# Nanobody substitutions against a polyketide cyclase

The target is a polyketide cyclase from Pseudomonadota.

Target sequence: MSRFSLVTHWHLDAPIDRVWDAIFHAEEWPRWWKYVERVDDIAAGSPSGIGAIRRFKWKTALLYTLTFDLRATLIEPPYAIKGTASGEVEGVGVWRLTARDGLTRVRHEWDVRPTKAWMTALAPVAAPAFRWNHVHVMRAGGLALARRLGARLCLAETRGRSPHARRLKTEKR

Starting nanobody, numbered sequentially along the chain: QVQLVETGGGLVQPGGSLRLSCTASGFISSAPAMTWYRQAPGKQRELVAVIFLAGGIKNYTDSVRGRFTISRDNTKNMVYLQMNSLKPEDTAVYYCNVVGDSSWGQGTQVTVSS

The two are predicted to dock like this:
Amino acid sequence: MSRFSLVTHWHLDAPIDRVWDAIFHAEEWPRWWKYVERVDDIAAGSPSGIGAIRRFKWKTALLYTLTFDLRATLIEPPYAIKGTASGEVEGVGVWRLTARDGLTRVRHEWDVRPTKAWMTALAPVAAPAFRWNHVHVMRAGGLALARRLGARLCLAETRGRSPHARRLKTEKR
Amino acid sequence: QVQLVETGGGLVQPGGSLRLSCTASGFISSAPAMTWYRQAPGKQRELVAVIFLAGGIKNYTDSVRGRFTISRDNTKNMVYLQMNSLKPEDTAVYYCNVVGDSSWGQGTQVTVSS
Repeated sequence: MSRFSLVTHWHLDAPIDRVWDAIFHAEEWPRWWKYVERVDDIAAGSPSGIGAIRRFKWKTALLYTLTFDLRATLIEPPYAIKGTASGEVEGVGVWRLTARDGLTRVRHEWDVRPTKAWMTALAPVAAPAFRWNHVHVMRAGGLALARRLGARLCLAETRGRSPHARRLKTEKR
Repeated sequence: QVQLVETGGGLVQPGGSLRLSCTASGFISSAPAMTWYRQAPGKQRELVAVIFLAGGIKNYTDSVRGRFTISRDNTKNMVYLQMNSLKPEDTAVYYCNVVGDSSWGQGTQVTVSS
């Protein structure tokens, strides 16, 4: 079963608190991130938001949808959000923000495997297309976030964790 | 329900070429991709190539990369597989399939033999 480990960087010339608020309030993502179709609250967490479960429905650039739940496992405003994904993908997503050199640097880690039968069956041949989709979706998100904040997107890139070692990488929790 | 018709198979010598065609009819407007599979006698059906309809992204299994090209006619519900530098191990019945649909056609036989 194929696993995807992708890291996205966005550098925005906006205050870290404004970037944090936009990312944290995922219920607003459908209004500005064109590939996010819907976000539903499924379960309330603690007052800090830990343990909350939200259901995301994504429209992909490849004309299929993905629906999965994210359960928040760590929230450290304005620096970090971590969650476990379940549903049509399984794994972990992490947002990390830092303020550096007059910019907010966003790092998003996405470490998941697909669970849809057709995605699993096609993964030996279609993995580059699924990776392309993630890159495209995340670039669109970074551009849209910059527009929403009246800021510039100074960097947007997505890479595998270790391209030269990805075939030899053992899966970790 | 999608109906699939594969054509273009035949007998060819090693190093030769064939172009397979797949006509898909029925309701396919929401399909994300189309694929080619093949099945040799006594073996399981294997994925050969995929083309995603959005963006025209395509890829291949390692054994055919550089020799086979999947393509689509944007004005029609047709998908092609151009097969060059054919080898005896490419001998199989070739099937196309619409992702998300469980229907299969009869396939088209490709035989590579001297």

All structures and effects on binding reported here are computed predictions rather than measurements.

## Round 1: F52I

Due to F52I, the predicted interaction is undermined relative to the starting design, which remains the reference. In the binder's CDR2, Phe52 lies against target Leu62, Trp118, Ala126, Ala129 and Phe130. The variant cannot be placed reliably on the target. Isoleucine is also hydrophobic, but it is probably too small to span this patch as an aromatic ring does.

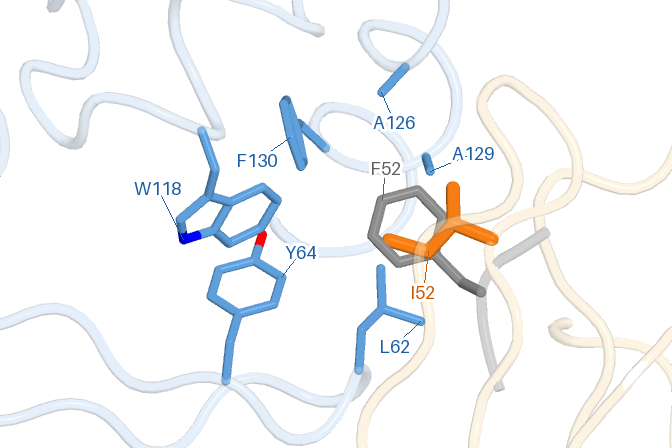
F52I near target Leu62, Trp118 and Phe130, with the old side chain gray, the new one orange and target residues blue. Only one of the repeated predictions is pictured each time, with dashes for its possible hydrogen bonds; only those that persist from model to model count as bonds in the text.

## Round 2: P32Y+A54M

Were the binder to take on P32Y+A54M, the predicted result would be essentially no change in binding. Pro32 in CDR1 touches target Tyr64 and Trp118, and Tyr32 adds Leu63. In CDR2, Met54 meets the same target residues as alanine, Leu62 and Leu63. The pose shifts, apparently accommodating the larger side chains without net benefit, and the reference stands.

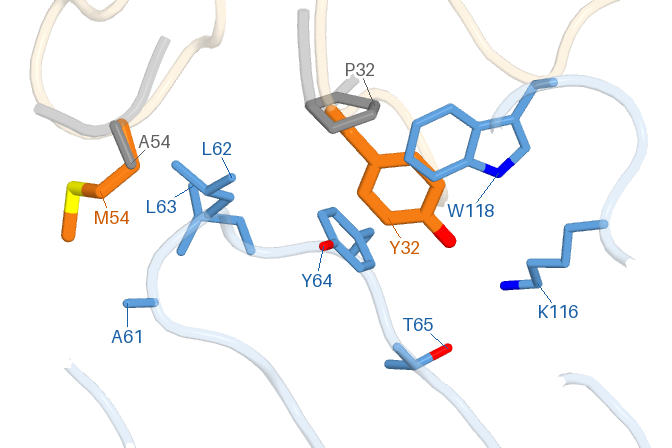
P32Y+A54M beside target Leu62, Leu63, Tyr64 and Trp118.

## Round 3: P32I+V50T+F52V+N59H

Under P32I+V50T+F52V+N59H, predicted binding is far worse, and the set is dropped. In the reference, CDR2's Val50 rests on target Val125 and Ala126, while Asn59 touches Val125 and hydrogen-bonds to its backbone. The variant has no dependable pose. Loss of the ring at 52 is a plausible cause, as in round 1, but the other substitutions may contribute.

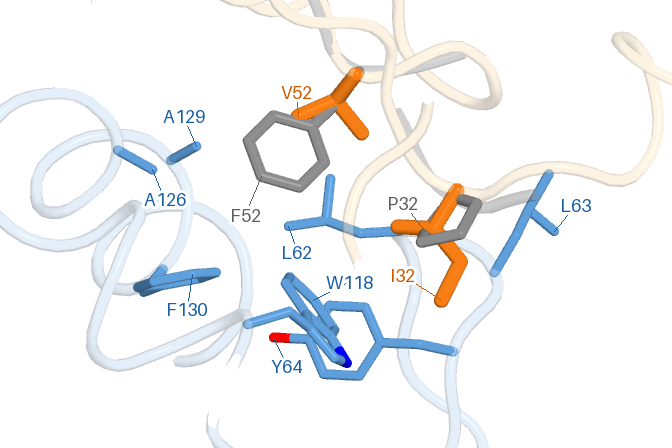
P32I and F52V laid onto the earlier design's pose, near target Leu62, Tyr64, Trp118 and Phe130.

## Round 4: P32L+V50I+F52Y+I57K

Due to P32L+V50I+F52Y+I57K, the modelled interaction is severely undermined, and the reference is retained. Lysine puts a charge where CDR2's Ile57 contacts target Trp132, and Tyr52 brings a hydroxyl to a nonpolar patch. Either could be costly, but the binder's placement is uncertain and no substitution can be singled out.

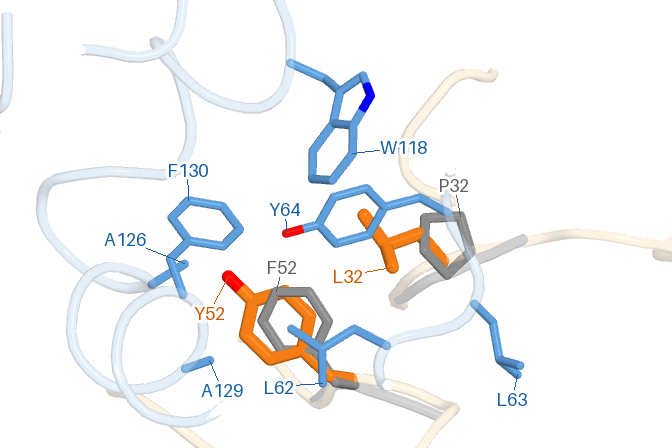
F52Y and P32L laid onto the earlier design's pose, near target Leu62, Tyr64, Trp118 and Phe130.

## Round 5: S30N+P32M+I57L+G100P

Were the binder to take on S30N+P32M+I57L+G100P, an improvement in binding would be expected, so this variant becomes the reference. The pose shifts, and Met32 adds target Leu63 to Tyr64 and Trp118. Leu57 reaches target Ala129 as well as Trp132. In CDR3, Pro100 meets Trp118, where glycine has no stable contact, while CDR1 position 30 makes no lasting contact either way. Broader hydrophobic coverage probably explains the gain, although the credit cannot be divided.

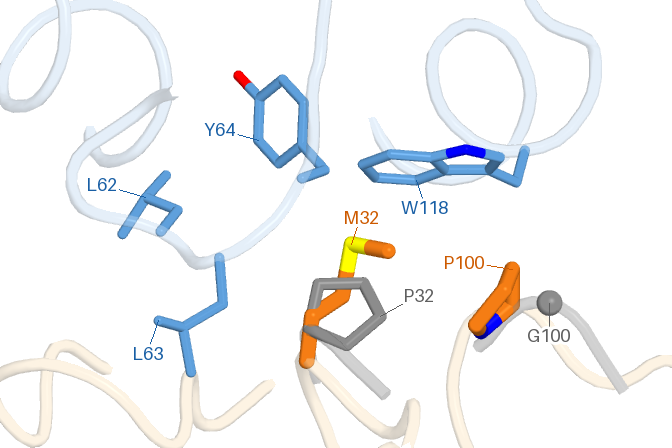
P32M and G100P beside target Leu63, Tyr64 and Trp118.

## Round 6: A54V+L57I

Under A54V+L57I, computed binding is much worse, with no reliable pose, and the pair is discarded. Ala54 sits against target Leu62 and Leu63, and Leu57 against Ala129 and Trp132. Both replacements branch close to the backbone, which may crowd the loop. Size alone is an unlikely explanation, since round 2 accommodates Met54, and Ile57 is already present in the starting design.

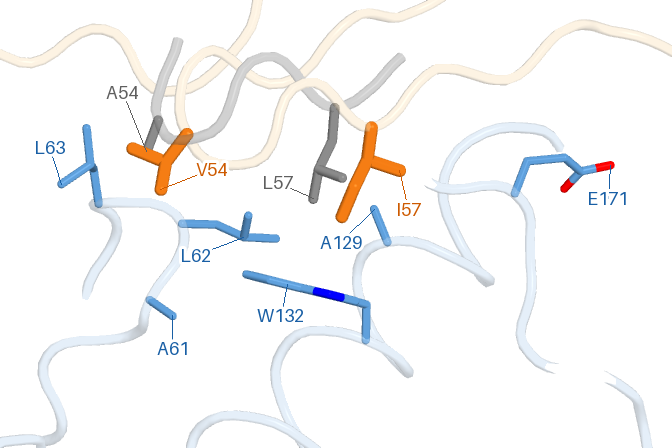
L57I and A54V near target Leu62, Leu63, Ala129 and Trp132.

## Round 7: F52Y+A54S+L57I+V99I

Due to F52Y+A54S+L57I+V99I, the predicted interaction is sharply undermined, and the reference stays. Before the change, Phe52 covers target Leu62, Ala126, Ala129 and Phe130, and CDR3's Val99 touches Trp118 and Leu122. The variant cannot be positioned with confidence. The hydroxyls at 52 and 54 may lack partners on this nonpolar surface, though neither is tested alone.

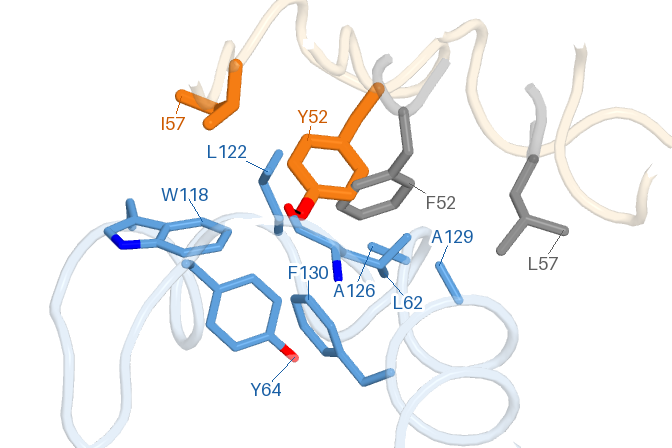
F52Y and L57I, with target Leu62, Trp118, Ala129 and Phe130.

## Round 8: I28T+V99P

Were the binder to take on I28T+V99P, the modelled result would be improved binding, and both substitutions are carried forward. Position 28 in CDR1 has no persistent target contact before or after, and Pro99 keeps valine's partners, target Trp118 and Leu122. Elsewhere, binder Thr35 gains contact with target Leu122, and binder Leu53 with Leu63. Proline may stiffen CDR3 and help seat the neighboring loops, but Thr28 could also act indirectly.

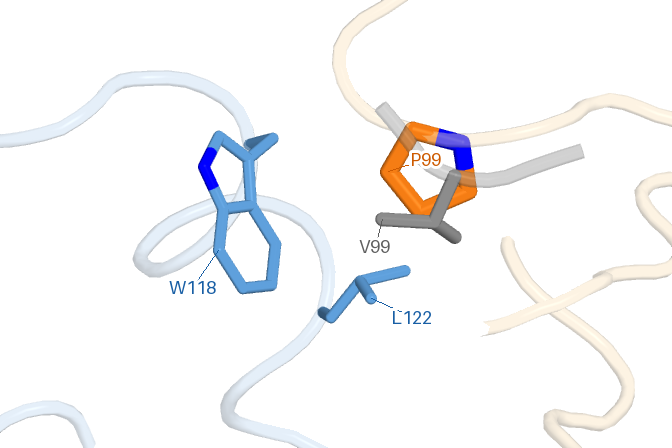
V99P beside target Trp118 and Leu122.

## Round 9: N59I

Under N59I, predicted binding is far worse, so Asn59 stays. Its contacts in the reference include a hydrogen bond to the backbone of target Val125, which an isoleucine side chain cannot make. The variant has no trustworthy pose, suggesting that this position needs a suitably shaped polar group despite its hydrophobic surroundings.

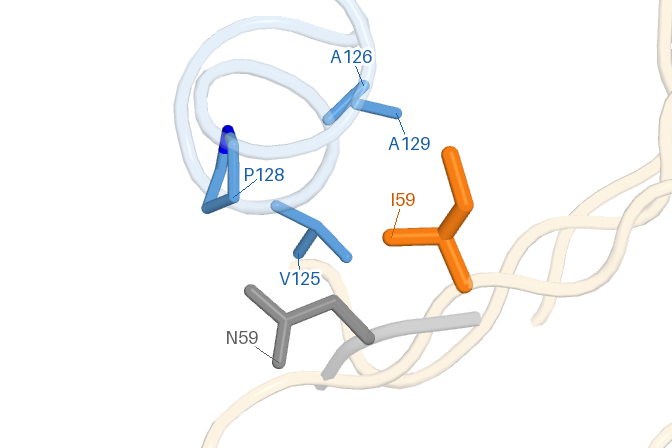
N59I near target Val125, Ala126, Pro128 and Ala129.

## Round 10: A54G

Due to A54G, the computed interaction is greatly undermined, and the reference is unchanged. Glycine removes the methyl group that meets target Leu62 and Leu63, and the pose becomes uncertain. So large an effect from so small a group may also reflect added flexibility in CDR2.

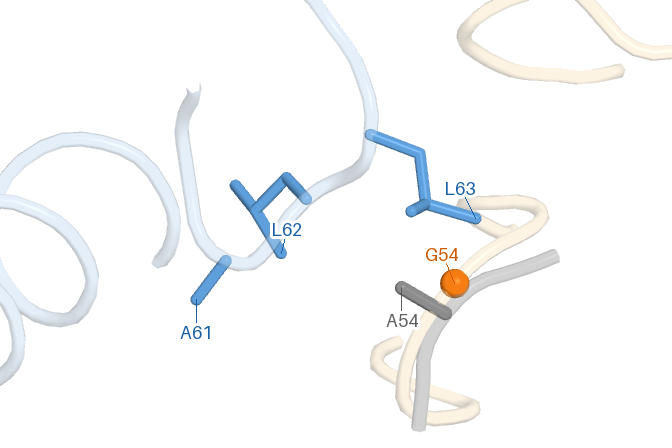
A54G beside target Ala61, Leu62 and Leu63.

## Round 11: N59M+P99L

Were the binder to take on N59M+P99L, a large loss of binding would be expected, so neither is kept. Methionine gives up the amide that bonds to target Val125, and leucine removes proline's backbone constraint beside target Trp118 and Leu122. No dependable pose emerges. Round 9 suggests that losing Asn59 could suffice, leaving the effect of Leu99 unresolved.

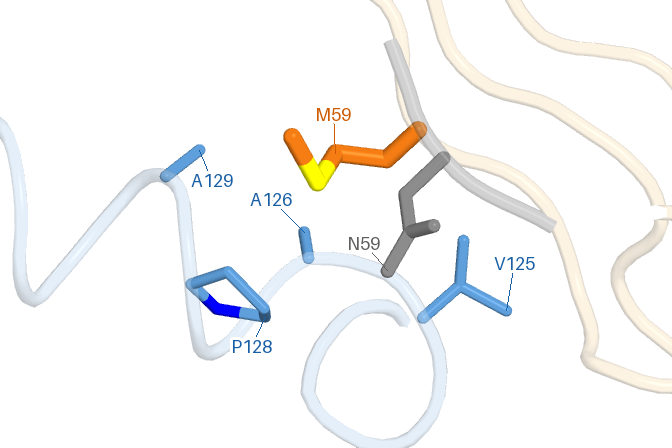
N59M near target Val125, Ala126, Pro128 and Ala129.

## Round 12: P100H

Under P100H, predicted binding is better, and the variant becomes the reference. Both proline and histidine touch only target Trp118, so the contacts alone do not explain the gain. Histidine's flat, polar ring may suit the tryptophan better, since it can both stack and form hydrogen bonds.

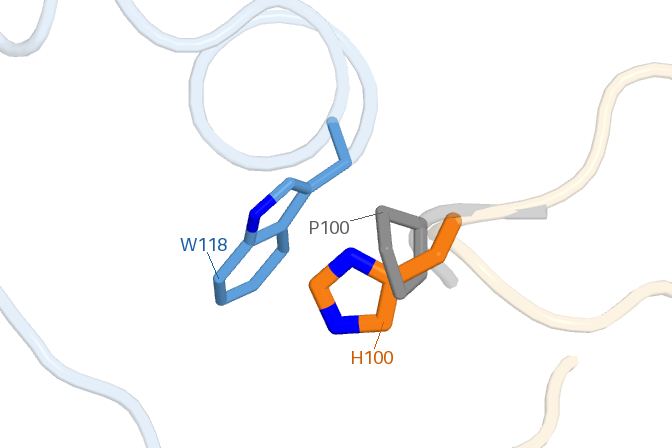
P100H beside target Trp118.

## Round 13: V50L

Due to V50L, the modelled interaction is undermined, and Val50 is retained. Leucine keeps valine's contacts with target Val125 and Ala126 and adds Leu122. The wider reach brings no benefit, perhaps because the longer side chain crowds this helical surface.

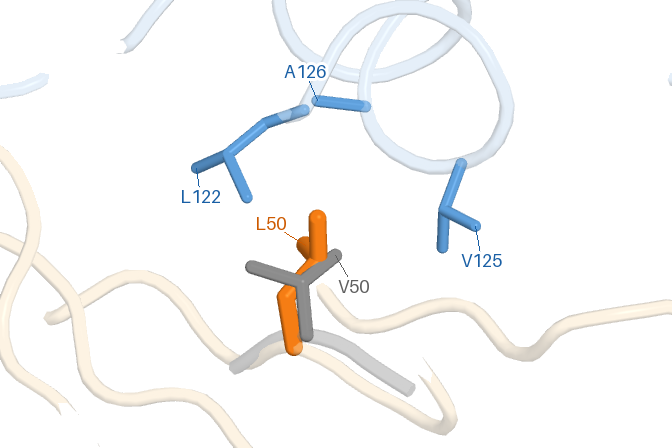
V50L against target Leu122, Val125 and Ala126.

## Round 14: F52Y+L53W+P99W+H100W

Were the binder to take on F52Y+L53W+P99W+H100W, the predicted result would be a severe loss of binding, and the reference holds. Tryptophans replace Leu53 beside target Leu63 and both CDR3 residues beside Trp118, and the variant cannot be placed reliably. The added bulk may be excessive. Tyr52 is also suspect, since rounds 4 and 7 share it and fare similarly, but it is never isolated.

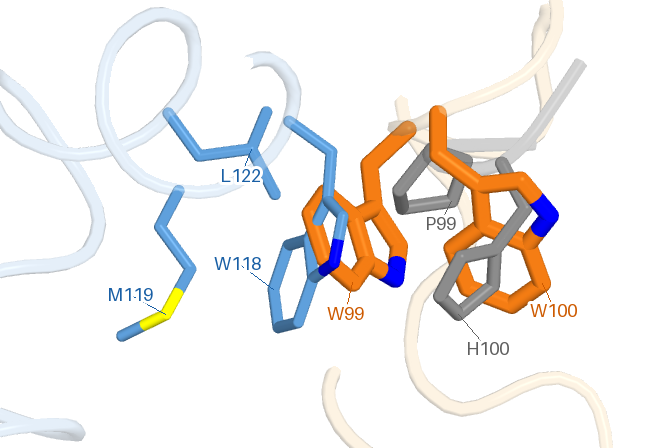
P99W and H100W laid onto the earlier design's pose, near target Trp118, Met119 and Leu122.

## Round 15: F52W

Under F52W, computed binding is better, and Trp52 enters the reference. It keeps phenylalanine's contacts with target Leu62, Ala129 and Phe130, gives up Ala126, and gains Trp118 and Leu122. Nearby, binder Val50 trades target Val125 and Ala126 for Leu122, binder Thr35 loses Leu122, and binder Asn59 gains Ala126. The larger ring system probably fills the patch more completely, without the projecting hydroxyl of tyrosine.

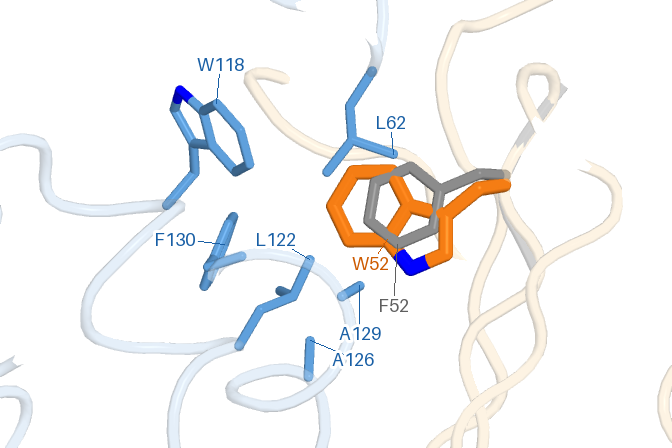
F52W with the old binder laid onto the new pose, near target Leu62, Trp118, Leu122 and Phe130.

## Round 16: P99E

Due to P99E, the predicted interaction is strongly undermined, and Pro99 stays. Glutamate still touches target Trp118, as proline does, but binder Trp52 loses its contact with Leu122. A charge beside this hydrophobic surface is probably costly, and the loop may also be less rigid without proline.

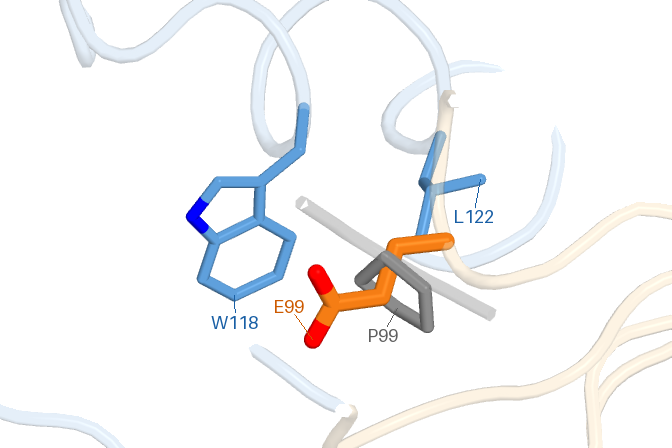
P99E beside target Trp118 and Leu122.

## Final design and what the target favors

The best design is the round 15 variant, which carries I28T+S30N+P32M+F52W+I57L+V99P+G100H. It has a confidently modelled interface and is predicted to bind far better than the starting design.

Final sequence: QVQLVETGGGLVQPGGSLRLSCTASGFTSNAMAMTWYRQAPGKQRELVAVIWLAGGLKNYTDSVRGRFTISRDNTKNMVYLQMNSLKPEDTAVYYCNVPHDSSWGQGTQVTVSS

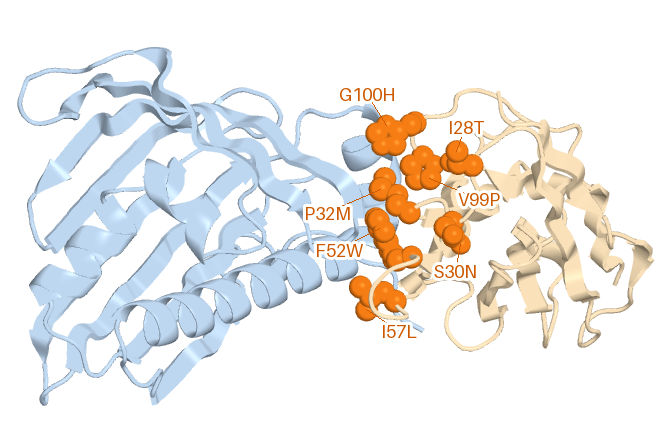
The whole final complex, with the target pale blue, the binder pale orange and side chains that differ from the start as orange spheres.

The predictions favor broad hydrophobic coverage of the target's helical residues from Trp118 to Trp132 and the adjacent Leu62 to Tyr64. Binder position 52 is central and does best with a large aromatic side chain: tryptophan outperforms phenylalanine, which outperforms isoleucine. Around it, Met32 covers target Leu63, Tyr64 and Trp118, and Leu57 covers Ala129 and Trp132, although both come from a combined change. Binder Leu53 meets target Leu63, and framework Leu47 meets Leu122 and Val125. Compact nonpolar residues suit positions 50, 54 and 99, here valine, alanine and proline.

Two polar binder residues are also favored. His100 hydrogen-bonds to target Trp118 in the final model. Asn59 lies against target Val125 and Ala126, and every variant replacing it fares far worse, though its earlier hydrogen bond is not seen in the final model.

Single substitutions argue against isoleucine at 52 or 59, leucine at 50, glycine at 54 and a negative charge at 99. Tyrosine at 52 and several simultaneous bulky replacements also look unfavorable, on the weaker evidence of combined changes.